A phenylalanine on a helix marks this site on an Actinomycetota protein annotated as a glutathione S-transferase, with arginines, a histidine and a lysine on the surrounding loops. The binder was a helical miniprotein of 77 residues.

Target sequence: MTTSTPILHITERSLWEAARARGTYEMSTRGRTLQEEGFIHCSTRAQLPRTAAFYEGVDDLVVLVVDPSRLDAPVKYEAAKPGGEEFPHVYGPIPVDAVVDVETWD

Starting binder, the first parent sequence: SRERLREALAKGRAELEKNENADEVLLEAFEFALSVDLEDEENLRRVADLFYRNMWRFIEEGGPEFLELFRAINEAQ

Predicted complex (target, then binder):
């Protein structure tokens, strides 16, 4: 049995609860859906504190812990620019069953 | 706080322009924000919405001025 390194997605609790009701999570960033952006922005555990800093002032944040082996969609580690830091991008919906833990942030 | 926001926008654009292949979506966001009267509340709202919708592009770009820019946006509202 191989374990995969989880990837993380910080979001608002209300968006996660809506996804639980629907069966899939499809928000990419604040105010953009998967369909608008083309993929869901995620982070590694090491990247999370820096990405979370941009969410100052947003209450009730959660971190979705995603098992990439449970995704139907490709995960691509991509940088915004040549030589830049690579972030995991999920090119499709995240099934709620792929979310193996939900952590509070802050 | 609008003066601080204008300063943060100028610094953020300068930071982005250091990159040879600067993200055009982000360049256009700065162009819009620096072209409008930020004392107009509707313009401020439109700028804030535009930047929040592109927040992850700024996160992944990684420049040191971008976190401070989002702090300035938060303070202006």

All structures and binding outcomes were computed, and none was measured.

## Candidate 1: N54F

The N54F variant was predicted to be less able to bind than the parent sequence. On binder helix 3, N54 had hydrogen-bonded to target R32, whereas the phenylalanine found no steady partner. Neighbouring binder R53 also lost its salt bridge to target E36.

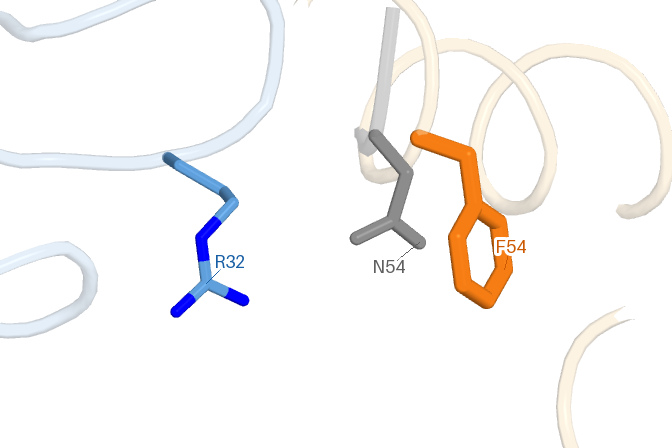
The N54F swap near target R32, with the old side chain gray, the new one orange and target residues blue. Throughout, dashed lines are the polar contacts of just the one model drawn; some don't hold up in repeat predictions, and the text doesn't count them.

## Candidate 2: F58W

Given F58W, the model expected diminished binding. Binder F58 had only grazed target F54. Tryptophan made fuller contact, but binder R53 and N54 lost polar links, suggesting that the larger ring disturbed the seating of helix 3.

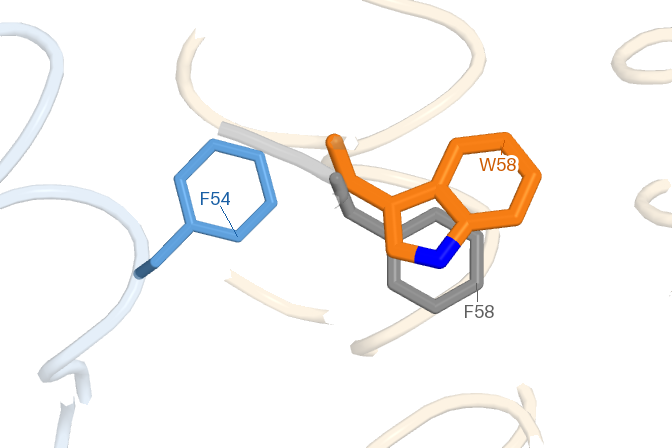
The F58W swap with target F54.

## Candidate 3: F70W

For F70W, the computed verdict was destabilizing for binding. The new ring on binder helix 4 still lay against target F54 and added a hydrogen bond to its backbone. Binder R53, however, lost its bonds to target G31, R32 and E36, which may have outweighed that gain.

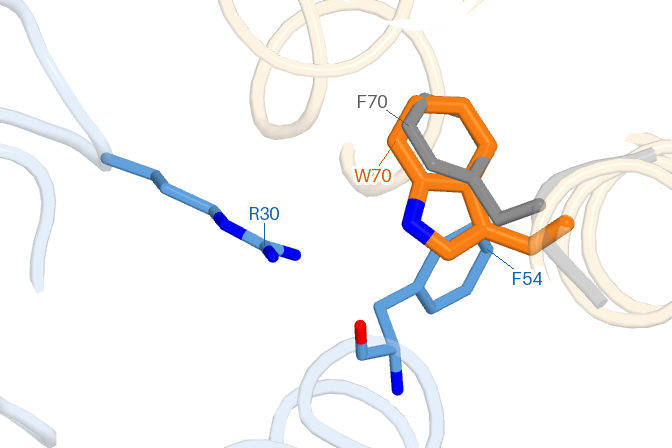
The F70W swap with target R30 and F54.

## Candidate 4: M55P

In short, M55P was predicted to bind far worse. Binder M55 had rested against target R30, F54 and Y55, and proline no longer reached F54. Proline also lacks a backbone amide hydrogen and may have strained helix 3.

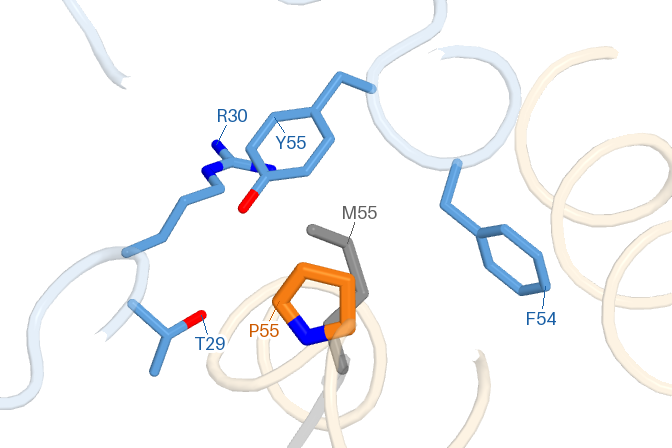
The M55P swap with target T29, R30, F54 and Y55.

## Candidate 5: Y52D

Y52D gave a binder modelled to be about as tight as the parent sequence. The tyrosine's contact with target R30 became a salt bridge, apparently an even exchange. The swap was not retained.

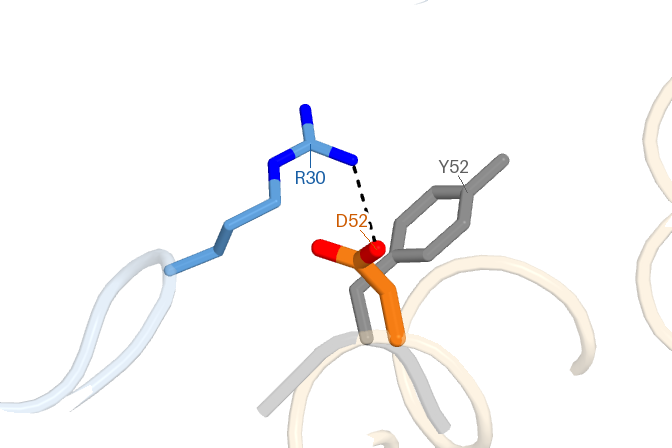
The Y52D swap with target R30.

## Candidate 6: R71L

The R71L variant was predicted to be about equally able to bind, and was not retained. Leucine on helix 4 stayed against target E56 without the arginine's salt bridge, so that charge pair probably contributed little.

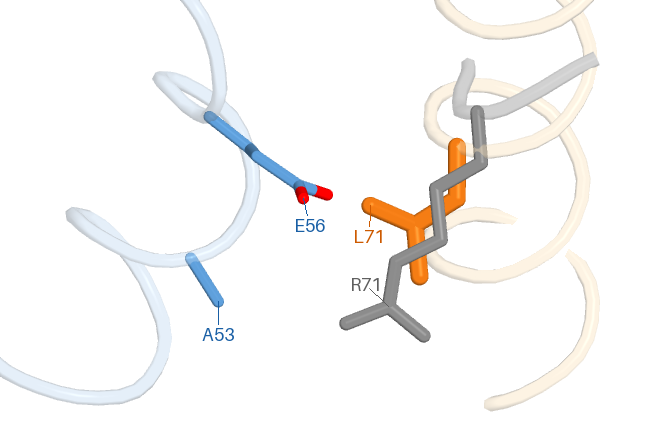
The R71L swap with target A53 and E56.

## Candidate 7: M55N

With M55N, the model expected greatly diminished binding. Asparagine hydrogen-bonded to target T29 and still touched R30, but left the target's F54 and Y55 rings. Since proline had also lost F54, methionine's long nonpolar reach was probably important.

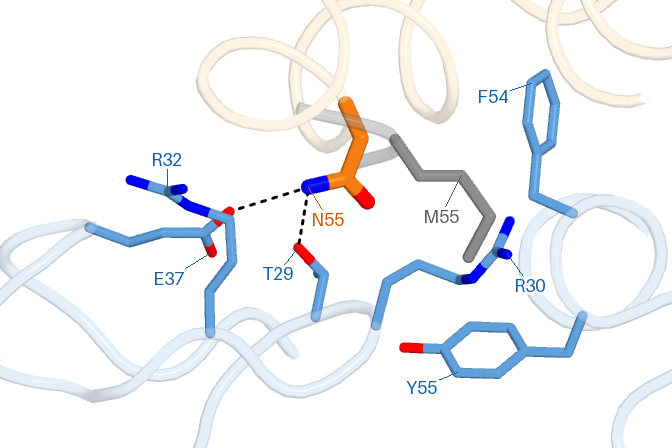
The M55N swap with target T29, R30, F54 and Y55.

## Candidate 8: F70V

The computed verdict on F70V was strongly destabilizing for binding. Valine still touched target F54, but the binder repositioned and its R53 lost polar links. Taken with F70W, this suggested that phenylalanine was about the size this position needed.

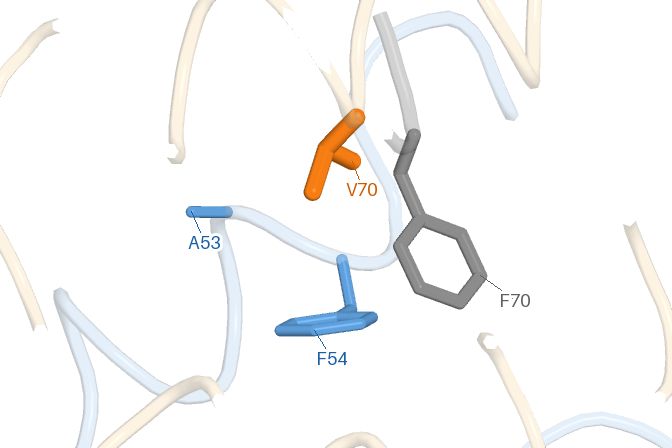
The F70V swap with target A53 and F54.

## Candidate 9: N74Y

For N74Y, the prediction amounted to little change, and the parent sequence stood. Near the end of helix 4, a hydrogen bond to the backbone of target E56 gave way to ring contact with target E56 and G57, which may have compensated.

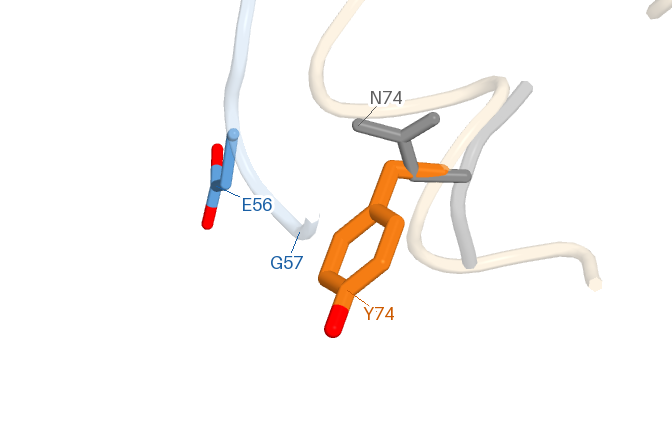
The N74Y swap with target E56 and G57.

## Candidate 10: E61D

E61D yielded a binder modelled to be about as tight as the parent sequence, and was not retained. Binder E61 had hydrogen-bonded to target K81 through its backbone, whereas aspartate formed a salt bridge. The binder moved, its D23 also pairing with target K81 while its R53 released target E36. These changes seemed to balance.

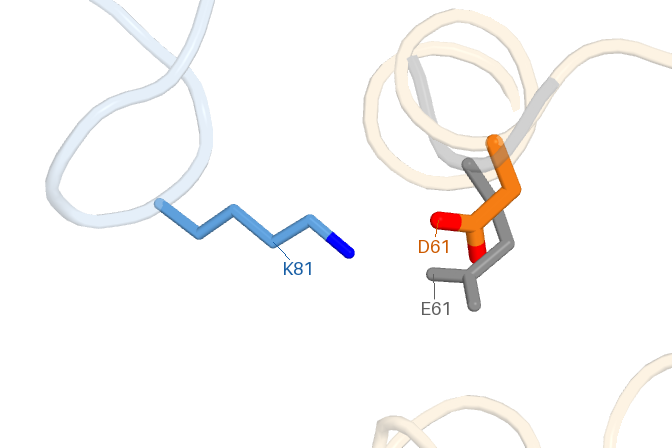
The E61D swap with target K81, the old binder overlaid on the new pose.

## Candidate 11: E60D

The E60D variant was predicted to be better able to bind, and became the parent sequence. On helix 3, glutamate had hydrogen-bonded to target H41 and H89. The shorter aspartate instead lay against target K81 and G84 and hydrogen-bonded to the backbone of target E85, despite that residue's like charge.

The binder also moved, pairing its D23 with target K81 and bringing its Y52 to target T29 and F54. E61D had caused similar changes without benefit, so the gain plausibly came from aspartate's own fit against this loop.

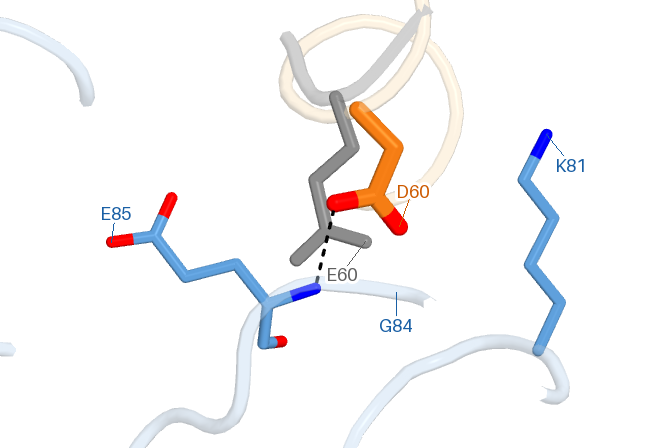
The E60D swap with target K81, G84 and E85, the old binder overlaid on the new pose.

## Candidate 12: N74E

Given N74E, the model expected weaker binding. In the new parent sequence, N74 hydrogen-bonded to target R30 and the backbone of target F54 and E56. Glutamate offered only a salt bridge to R30, and the binder was displaced. Unlike asparagine or the earlier tyrosine, it failed to engage target E56, possibly through charge repulsion.

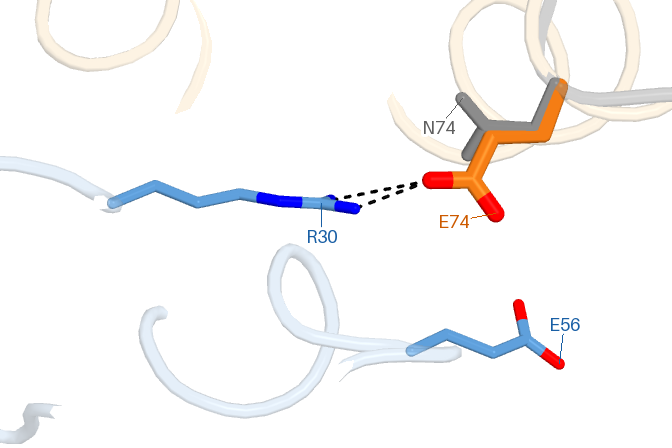
The N74E swap with target R30 and E56, the old binder overlaid on the new pose.

## Candidate 13: R71H

For R71H, the computed verdict was roughly neutral, leaving the parent sequence in place. Histidine kept the contact with target E56 and added a hydrogen bond to the backbone of target A53. As with leucine, the position appeared tolerant.

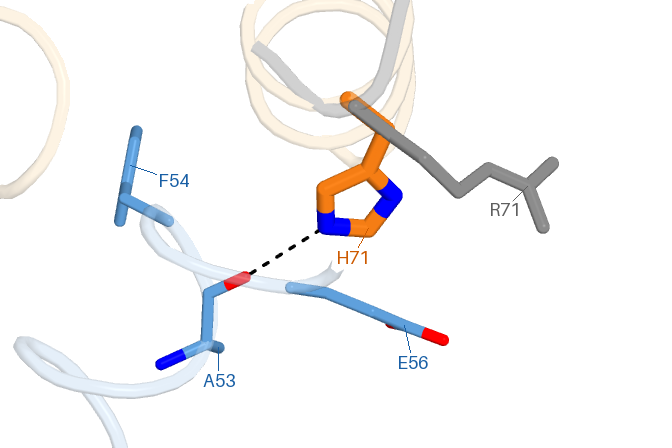
The R71H swap with target A53, F54 and E56.

## Candidate 14: Y52W

In brief, Y52W was predicted to bind better, and it joined E60D in the parent sequence. Tyrosine had touched target T29, R30 and Y55 and hydrogen-bonded to the backbone of target F54. Tryptophan gave up that bond but lay against all of these residues, while binder M55 left target Y55. The broader ring probably covered this patch more fully. Aspartate's neutral result had come before the binder moved, when this position touched only target R30.

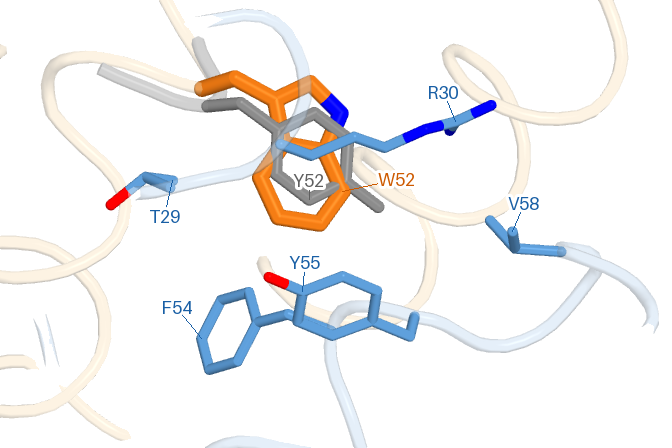
The Y52W swap with target T29, R30, F54 and Y55.

## Candidate 15: D60S

D60S gave a binder modelled to be looser than the parent sequence. Serine still touched target K81 but lost target G84 and the E85 backbone, perhaps being too short to bridge the loop. Relieving the like-charge pairing evidently did not compensate.

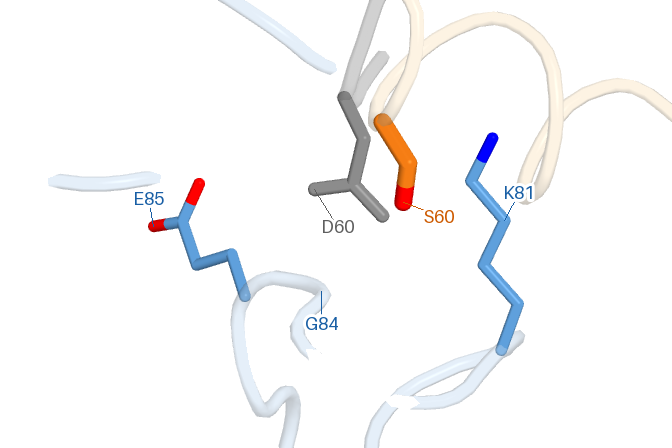
The D60S swap with target K81, G84 and E85.

## Candidate 16: F58W

Applied to the current parent sequence, F58W was predicted to leave the binder far less able to bind. Both old and new rings touched target F54, so the contacts did not explain the drop. Excess bulk was a possible cause in both backgrounds.

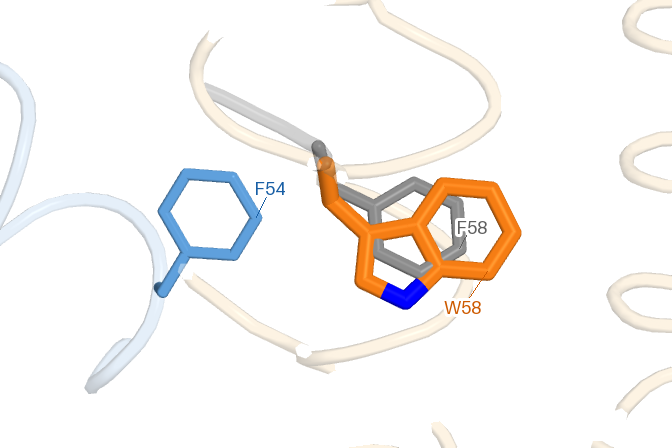
The F58W swap with target F54.

## Candidate 17: D23L

With D23L, the model expected diminished binding. Leucine in this binder loop touched target K81 but could not keep the aspartate's salt bridge, and binder W56 lost hydrogen bonds to target T29 and H41. The charge pair may have helped hold the binder in position.

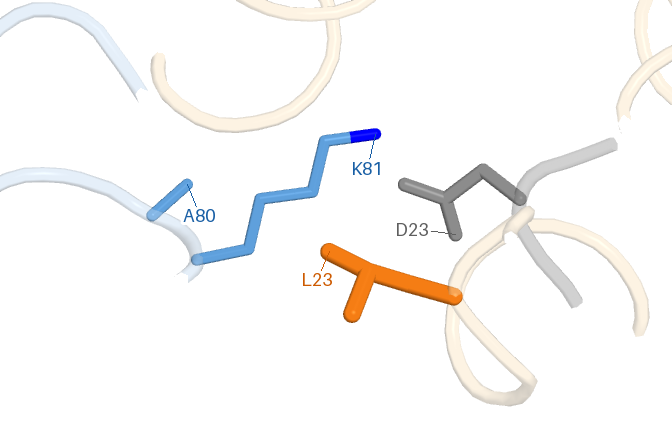
The D23L swap with target A80 and K81.

## Candidate 18: I59E

The computed verdict on I59E was strongly destabilizing for binding. Isoleucine on helix 3 had sat against target F54 and F87. Glutamate kept those contacts and added hydrogen bonds to target H41 and T51, but these probably could not repay the cost of removing a charge from water among aromatic rings.

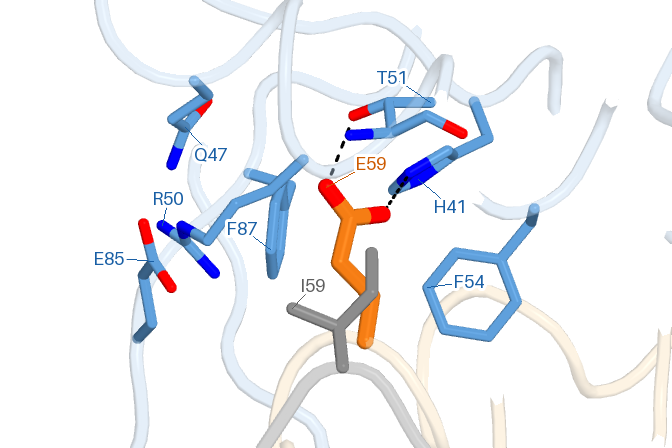
The I59E swap with target H41, T51, F54 and F87.

## Candidate 19: D60K

Put simply, D60K was predicted to bind far worse. Lysine abandoned target K81, G84 and E85 for target A80, F87 and H89, and binder D23 lost its salt bridge. Like the original glutamate, it may have been too long for the loop, and its positive charge may also have been unwelcome near target K81.

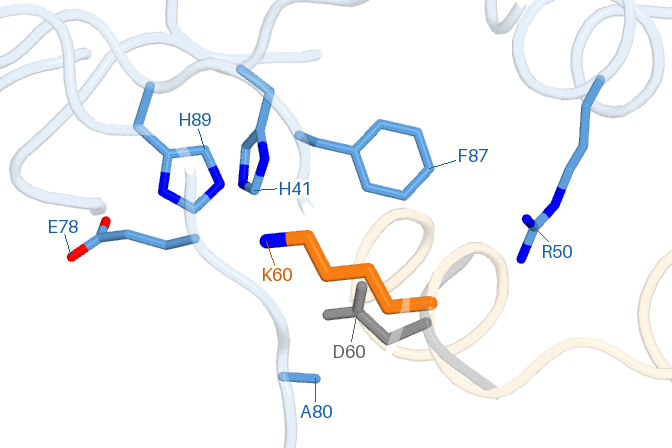
The D60K swap with target A80, F87 and H89, the old binder overlaid on the new pose.

## The resulting design

The best design carried Y52W+E60D. It was predicted to bind better than the starting binder, with a confidently modelled interface.

Final sequence: SRERLREALAKGRAELEKNENADEVLLEAFEFALSVDLEDEENLRRVADLFWRNMWRFIDEGGPEFLELFRAINEAQ

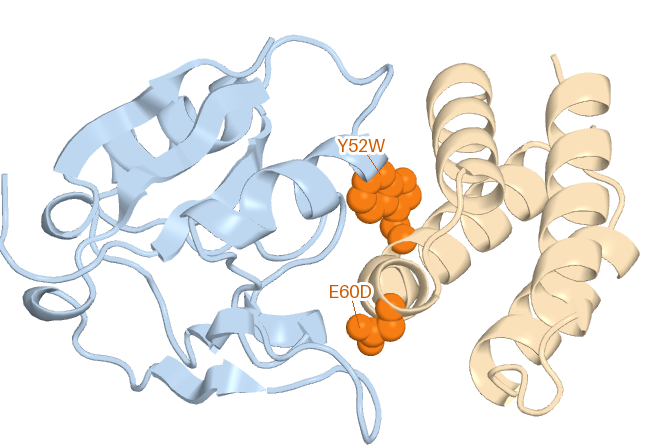
The final complex, with the target pale blue, the binder pale orange and the side chains that differ from the start as orange spheres.

The predictions favored surrounding target F54 with nonpolar side chains of well-matched size: tryptophan at binder position 52, methionine at 55, phenylalanine at 58 and 70, and isoleucine at 59. Binder W56, against target T29, H41 and F87, and binder L67, against target A53 and F54, also lined the interface but were never varied.

At the target loop from K81 to E85, the predictions favored aspartate at binder position 60 over glutamate, serine or lysine, with another aspartate at 23 to pair with target K81. There was more latitude at binder position 61 (glutamate or aspartate), 71 (arginine, leucine or histidine) and, in the starting background, 74 (asparagine or tyrosine).

The predictions argued against tryptophan at binder position 58 or 70, valine at 70, proline or asparagine at 55, glutamate at 59 or 74, and phenylalanine at 54. A new hydrogen bond or salt bridge was not by itself enough to improve predicted binding.